Target, a response regulator from Geobacteraceae (possibly a single domain of the protein): MATTMMLVEDDRDTLEILSVVLRRKYGDLKLCTAQNGREGVELFKERDADIVITDVNMPEMGGVAMVQAIRGIKPQVQFIFITADAGRATLEHSVGAGFQLDHYIEKPIDYRDLFSAIEQSLAKVTAMAPAGPAGTEAKAH

Starting design, a 76-residue minibinder: MSEEERKRKKKKKVVKRLLRKLRRIPDDEISDDELLMKVQEWVKEVAEEEGFSEKDKNEVLLELLRYIEEEDEEED

The two are predicted to dock like this:
Amino acid sequence: MATTMMLVEDDRDTLEILSVVLRRKYGDLKLCTAQNGREGVELFKERDADIVITDVNMPEMGGVAMVQAIRGIKPQVQFIFITADAGRATLEHSVGAGFQLDHYIEKPIDYRDLFSAIEQSLAKVTAMAPAGPAGTEAKAH
Amino acid sequence: MSEEERKRKKKKKVVKRLLRKLRRIPDDEISDDELLMKVQEWVKEVAEEEGFSEKDKNEVLLELLRYIEEEDEEED
Repeated sequence: MATTMMLVEDDRDTLEILSVVLRRKYGDLKLCTAQNGREGVELFKERDADIVITDVNMPEMGGVAMVQAIRGIKPQVQFIFITADAGRATLEHSVGAGFQLDHYIEKPIDYRDLFSAIEQSLAKVTAMAPAGPAGTEAKAH
Repeated sequence: MSEEERKRKKKKKVVKRLLRKLRRIPDDEISDDELLMKVQEWVKEVAEEEGFSEKDKNEVLLELLRYIEEEDEEED
């Protein structure tokens, strides 16, 4: 069972760059992509995902609205938010303490921060599985 | 030669230079993480030096990433 990541980004160059980086680093994971929140929700319904990486500040159905829709479908999805500057504090205020389990990365994107967020999200996906605790001692970083 | 052509030639020269640097790294001396981070840092440095826009920087970065991706496909 391969973990599925979904990447949502409205800037085409950024979407392609991150797609190449993630496919190289995480070649054993499935990666699907969308260019806006509406496409993201539709793609999620068709493909499912364990991890969603999204820009918070997309102009139409924004990242927050897409997150709320996806959590209504699958509450255990792990989110990684990409945000400009002060968006972190605004996001925490808007969505409450529950989103502190999610990750956010400030632009410009440092790949080390992105990979760290993905590794932590992968560990949480495994820890939230309904399987018994015997198999959960695999080392998270 | 137009300014667009000069800009395009400059980006091409930068890509060639950075690809040469990339090819000099022995495969057994670098992890994938380190390689991707070095490429990001090199492109960031050159973009600052040359005054590239964010779009130009992303184009250069994507060229290097495509080269790295292409090498993996050849090995398979």

The site lay mostly on the target's helices. Its nonpolar residues were Ile17, Val20, Val21, Tyr111 and Phe115, with acidic Asp13 and Glu16 on one side and basic Arg24, Lys25 and Arg112 on the other. A loop contributed Pro108, Ile109 and Asp110.

The binder met this surface with its second and third helices. From helix 2, Leu36, Met37 and Gln40 touched target Tyr111, while Asp32 and Asp33 paired with target Arg24 and Lys25, respectively. From helix 3, Asn58, Leu61, Leu62 and Leu65 gathered around target Ile17, Arg66 paired with target Glu16, and Ile68 and Asp72 met target Arg24.

All structures and outcomes here came from computation, and no affinity was measured. Each trial was compared with the parent sequence, meaning the best design up to that point, and every substitution was in the binder.

## Trial 1: Gln40His

Gln40His, in helix 2, was predicted to diminish binding greatly. Gln40 had hydrogen-bonded to the backbone of target Ile109 and rested against target Tyr111. The variant could not be placed on the target reliably, so its contacts were unknown. A rigid imidazole may have been unable to reach the loop as the flexible amide did in this setting.

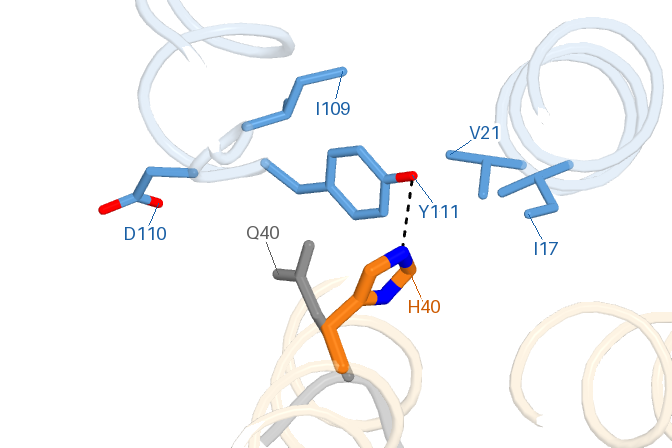
Gln40His with target Ile17, Val21, Ile109, Asp110 and Tyr111, showing the old side chain in gray, the new one in orange and target residues in blue. Dashes in these pictures mark polar contacts in a single prediction; some don't hold up in repeat predictions, and the text doesn't count them.

## Trial 2: Ile68Gln

A large drop in predicted binding followed Ile68Gln in helix 3. Ile68 had lain against target Arg24, whose long carbon stem can accept a nonpolar neighbor. No dependable model of the complex emerged with glutamine, leaving only the inference that this position preferred a hydrophobic side chain.

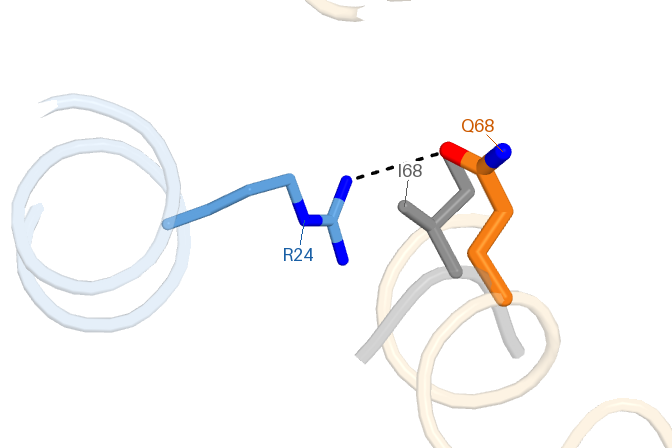
Ile68Gln beside target Arg24.

## Trial 3: Asp72Glu

Asp72Glu was predicted to leave binding essentially unchanged, and the parent sequence stayed. The longer helix 3 acid kept the salt bridge to target Arg24 and also leaned against that residue. Binder Leu36 traded contact with target Phe115 for Arg24, and binder Glu59 came near the like-charged target Asp13. Either acid appeared to serve at position 72.

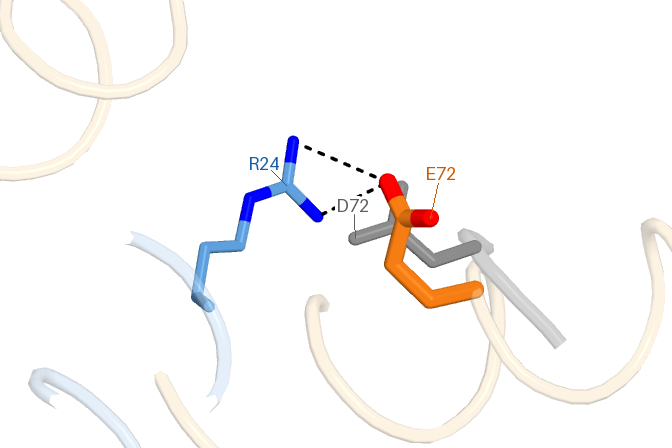
Asp72Glu with target Arg24.

## Trial 4: Gln40Asp

The substitution Gln40Asp was predicted to diminish binding. Aspartate still touched target Tyr111 but lost the hydrogen bond to the target's Ile109 backbone. It is shorter than glutamine and normally cannot donate a hydrogen bond, either of which could have cost that link.

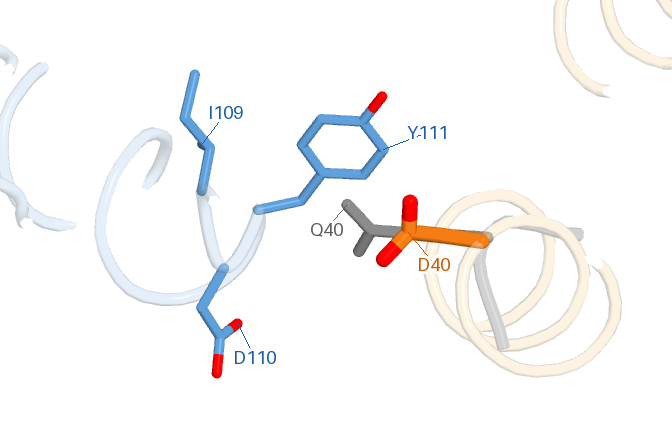
Asp in place of Gln40, near target Ile109, Asp110 and Tyr111.

## Trial 5: Asp33Glu

Asp33Glu, in helix 2, was predicted to boost binding and became part of the parent sequence. Like aspartate, glutamate formed a salt bridge with target Lys25 and touched both Lys25 and Phe115. The only added contact was between binder Leu36 and target Arg24. Glutamate suits a helix better than aspartate and may have let this segment settle more comfortably, though the contacts alone said little about the gain.

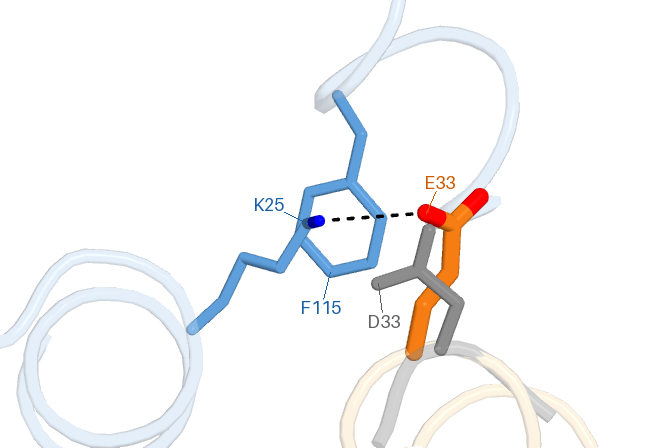
Asp33Glu with target Lys25 and Phe115.

## Trial 6: Asp32Glu

Making the same exchange next door, Asp32Glu, was predicted to diminish binding sharply. Position 32 kept its salt bridge and close contact with target Arg24. Elsewhere, binder Glu33 reached target Arg112 and binder Met37 reached target Asp110, but Leu36 left Arg24, and Gln40 lost a hydrogen bond that the parent sequence made to the target's Tyr111 backbone. In this background, the extra length may have nudged helix 2 out of position.

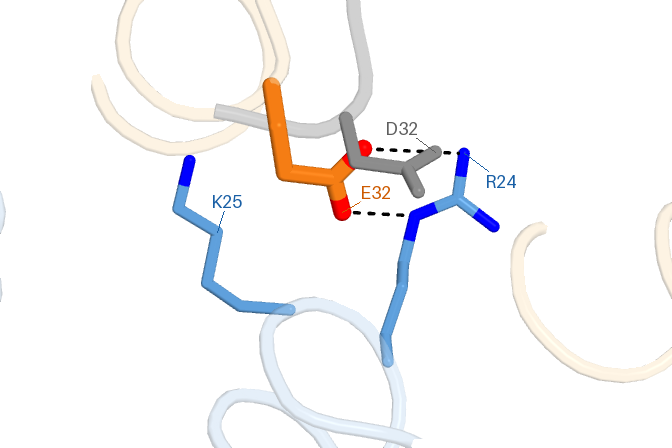
Asp32Glu near target Arg24 and Lys25.

## Trial 7: Glu33Trp

With Glu33Trp, binding was predicted to diminish greatly. Glu33 had sat against target Lys25 and Phe115, whereas the tryptophan variant gave no trustworthy binding arrangement. The indole could not form the salt bridge to Lys25 and may have been too bulky for the space.

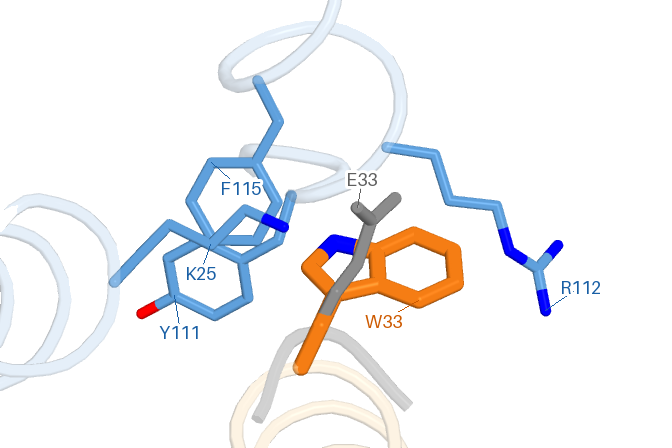
Glu33Trp among target Lys25, Tyr111, Arg112 and Phe115.

## Trial 8: Gln40Val

Gln40Val was also predicted to diminish binding by a wide margin. In the parent sequence, Gln40 hydrogen-bonded to the backbone of target Ile109 and Tyr111 and touched Asp110 and Tyr111. Valine kept only the contact with Tyr111. A short hydrocarbon side chain has nothing to offer exposed backbone polar groups, which probably accounted for much of the loss.

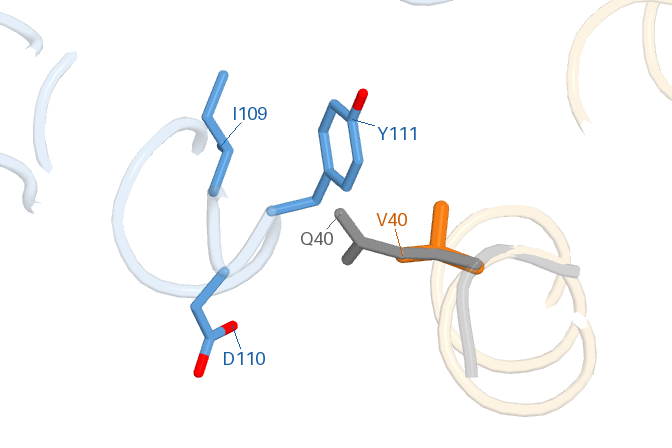
Gln40Val beside target Ile109, Asp110 and Tyr111.

## Trial 9: Glu71Tyr

Predicted binding held about level with Glu71Tyr, which was not retained. Neither residue at this helix 3 position made a consistent contact with the target, so the change in charge and size apparently fell outside the working interface.

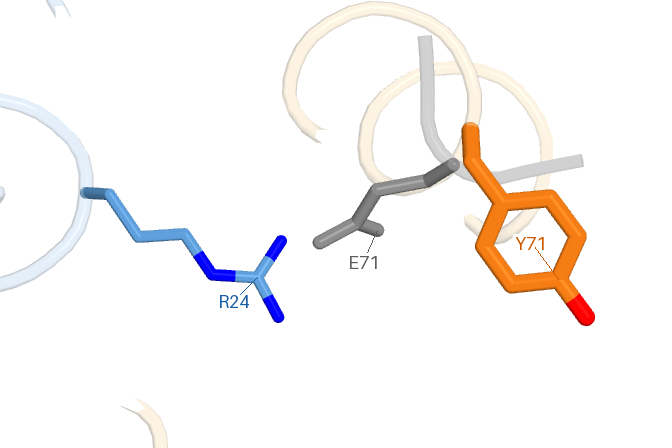
Glu71Tyr, drawn with target Arg24.

## Trial 10: Ile68Arg

Ile68Arg was predicted to diminish binding severely. It replaced a nonpolar neighbor of target Arg24 with a nearby positive charge. Binder Asp32 lost its salt bridge and other contact with Arg24, and binder Leu36 lost touch with it too. Repulsion between the arginines plausibly disturbed the whole group.

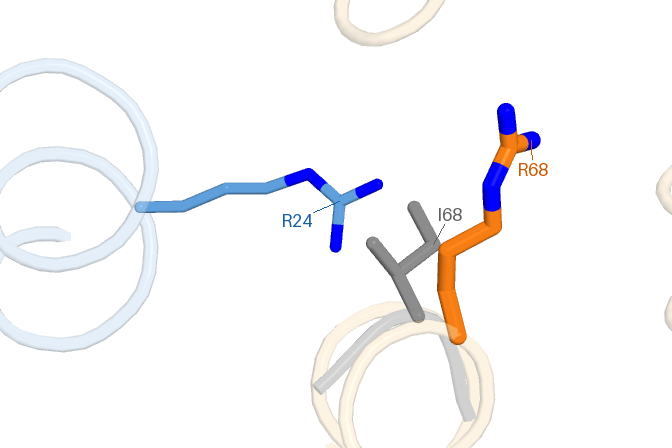
Ile68Arg next to target Arg24.

## Trial 11: Glu59Lys

The charge reversal Glu59Lys, in helix 3, was predicted to diminish binding greatly. Glu59 had been close to the like-charged target Asp13, and lysine turned that into a salt bridge. However, binder Asp32 lost its close fit against target Arg24, and Gln40 lost its hydrogen bond to the target's Tyr111 backbone. The new pair may have shifted the binder at the expense of helix 2, since the local chemistry did not explain the result.

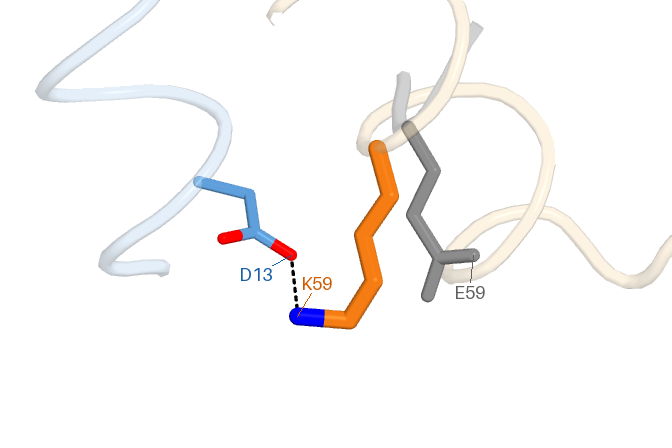
Glu59Lys with target Asp13.

## Trial 12: Leu61Phe

Leu61Phe, in helix 3, was predicted to diminish binding. The ring kept leucine's contact with target Ile17 and extended to Tyr111. Meanwhile, binder Asp32 and Leu36 no longer nestled against target Arg24, and Gln40's hydrogen bond to the Tyr111 backbone disappeared. The added bulk may have propped helix 2 away from its preferred position.

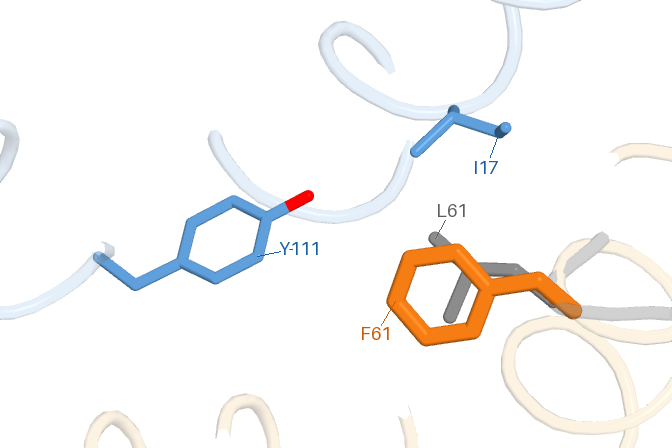
Leu61Phe with target Ile17 and Tyr111.

## Trial 13: Glu33Thr

Little change in binding was predicted for Glu33Thr, so Glu33 remained. Threonine replaced the salt bridge to target Lys25 with a hydrogen bond and still touched target Phe115. Binder Arg66 drew closer to target Glu16, while the Leu36 contact with Arg24 and the Gln40 bond to the Tyr111 backbone were lost. Position 33 therefore seemed able to manage with a neutral polar partner for Lys25.

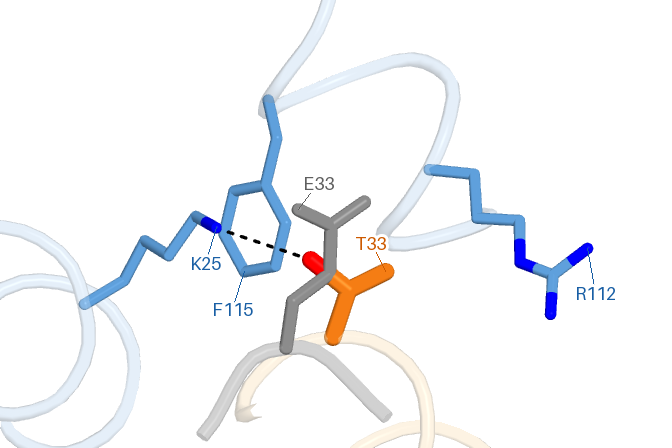
Glu33Thr near target Lys25, Arg112 and Phe115.

## Trial 14: Gln40His

Tested on the parent sequence carrying Glu33, Gln40His was again predicted to diminish binding greatly. Histidine touched and hydrogen-bonded to target Tyr111, but glutamine's backbone hydrogen bonds and Asp110 contact were gone. Binder Met37 gained target Asp110 and Asn58 gained Asp13, while Asp32 and Leu36 loosened from Arg24 and Leu65 left Ile17. The spread of changes suggested that the binder had shifted to accommodate the ring.

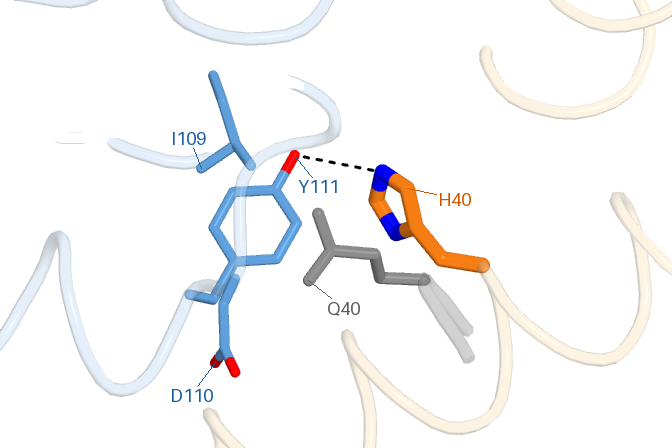
Gln40His beside target Ile109, Asp110 and Tyr111.

## Trial 15: Met37Leu

Met37Leu was predicted to boost binding and was carried into the parent sequence. At this helix 2 position, both side chains lay against target Tyr111 and Arg112, and no other contact changed. Leucine is less flexible and may have covered the same surface with a smaller loss of freedom, although the contacts offered no direct explanation.

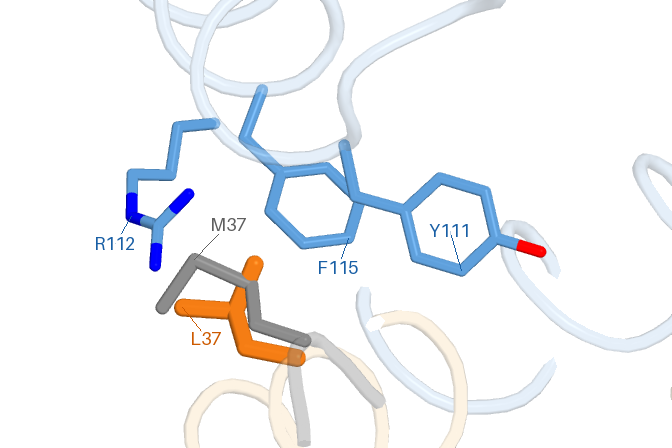
Met37Leu with target Tyr111, Arg112 and Phe115.

## Trial 16: Gln40His

With Leu37 in place, Gln40His was once more predicted to diminish binding substantially. Histidine again touched and hydrogen-bonded to target Tyr111 without reproducing glutamine's bonds to the backbone. Binder Glu33 fitted less closely against target Lys25, and Leu65 lost target Val21. Histidine introduced alone still appeared to be a poor replacement.

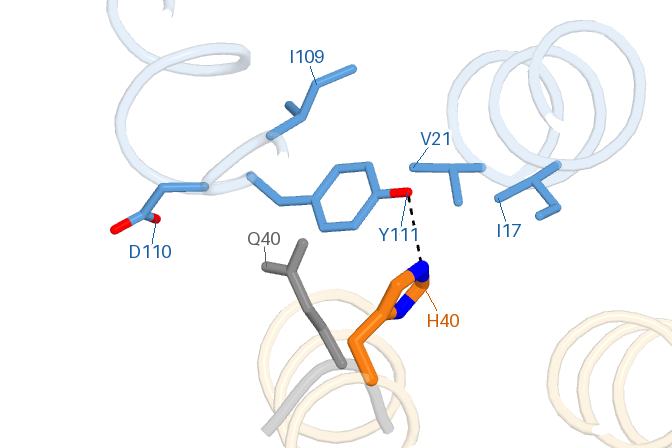
Gln40His with target Ile17, Val21, Ile109, Asp110 and Tyr111.

## Trial 17: Asp32Glu/Gln40His/Glu41Asp/Leu61Thr

Together, Asp32Glu/Gln40His/Glu41Asp/Leu61Thr were predicted to boost binding, and all four entered the parent sequence. Glu32 kept the salt bridge to target Arg24 but lay less closely against it. His40 touched target Asp110 and Tyr111 without the backbone hydrogen bonds. Asp41, in helix 2, formed a salt bridge with target Arg112, where Glu41 had made no lasting contact. Thr61 maintained contact with target Ile17.

Elsewhere, binder Leu36 gained target Lys25, Asn58 hydrogen-bonded to Thr14, and Leu62 reached Asp13. Binder Leu65 lost Val21, and Ile68 eased away from Arg24.

Glu32 and His40 had each been strongly unfavorable alone, so their effects seemed to depend on their surroundings. The smaller Thr61 may have made room for histidine, or the Asp41 salt bridge may have supported a slightly different seating. Neither was tried alone, and no single substitution could be credited.

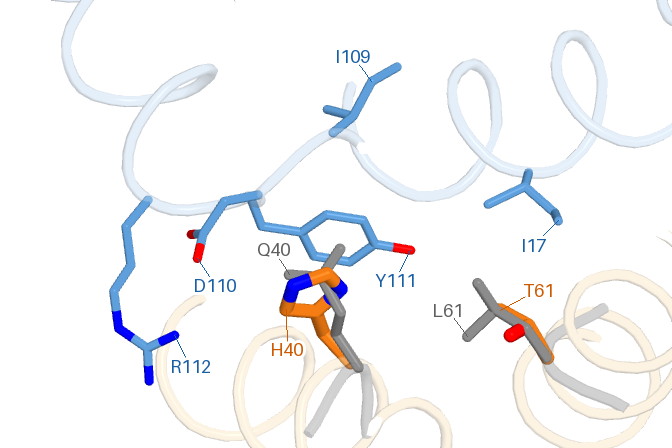
Gln40His and Leu61Thr with target Ile17, Ile109, Asp110, Tyr111 and Arg112.

## Trial 18: Glu59Gln

Glu59Gln was predicted to have no appreciable effect on binding and was not kept. In this parent sequence Glu59 had no persistent target contact, and glutamine only grazed target Asp13. There was apparently little repulsion for a neutral residue to relieve.

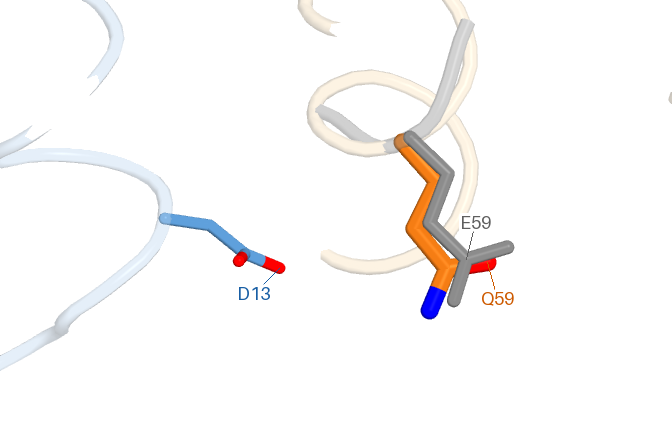
Glu59Gln near target Asp13.

## Trial 19: Ile68Leu

Ile68Leu left predicted binding much the same, and the parent sequence stood. Both side chains only brushed target Arg24, though binder Asn58 lost its hydrogen bond to target Thr14. Tolerance of leucine fitted a preference for nonpolar residues here, with the caveat that glutamine and arginine had been tried in earlier backgrounds.

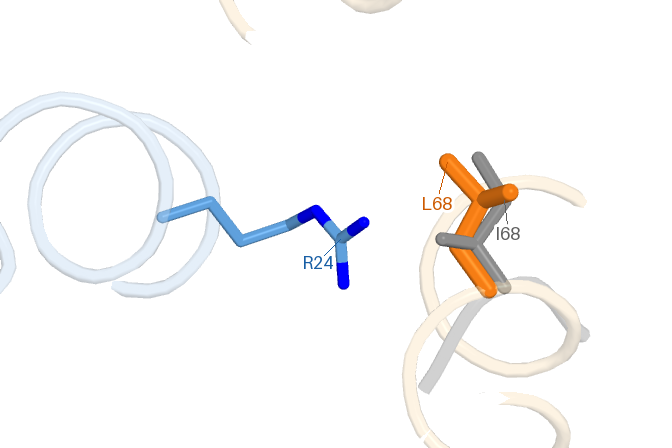
Ile68Leu beside target Arg24.

## The final design

The best design overall came from trial 17: MSEEERKRKKKKKVVKRLLRKLRRIPDDEISEEELLLKVHDWVKEVAEEEGFSEKDKNEVTLELLRYIEEEDEEED

It carried Asp32Glu/Asp33Glu/Met37Leu/Gln40His/Glu41Asp/Leu61Thr. Relative to the starting design, this set was predicted to boost binding greatly, and the interface was modelled with confidence.

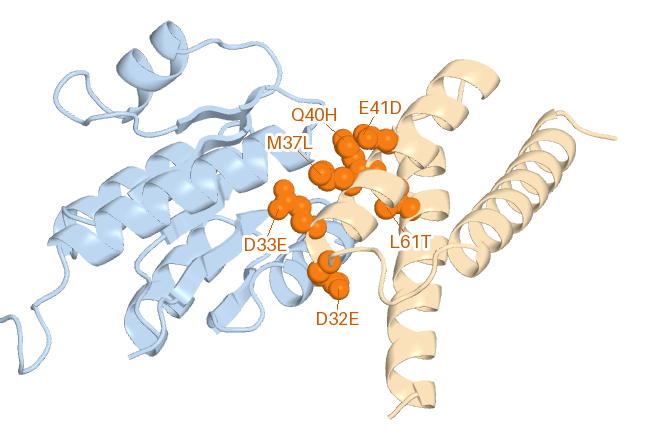
The whole final complex, with the target in pale blue, the binder in pale orange and side chains that differ from the start as orange spheres.

## What this target wants from a binder

The predictions favored a leucine-rich center of moderate bulk. Binder Leu36 covered target Val21, Arg24 and Lys25, while Leu37, preferred over methionine, covered Tyr111, Arg112 and Phe115. Binder Asn58, Thr61, Leu62 and Leu65 surrounded target Ile17, with Leu65 also reaching Val20 and Asn58 hydrogen-bonding to Thr14.

Around that center, the favored design matched the target's charges. Binder Glu32, Glu69 and Asp72 paired with target Arg24, Glu33 with Lys25, Asp41 with Arg112, and Arg66 with Glu16. Position 33 also accepted threonine, position 72 accepted either acid, and position 68 was best left as isoleucine or leucine.

Position 40 depended on context. Glutamine, bonded to the target's backbone at Ile109 and Tyr111, outperformed every single replacement tried. Histidine was favored only in the combination with Glu32, Asp41 and Thr61, so those four are best carried together.

The predictions argued against aromatic bulk at 33 or 61, glutamine or arginine at 68, aspartate or valine at 40, and Glu32 or His40 introduced alone. They also disfavored lysine at 59 despite its salt bridge, which suggested that a new contact is worth having only if the rest of the interface stays well seated.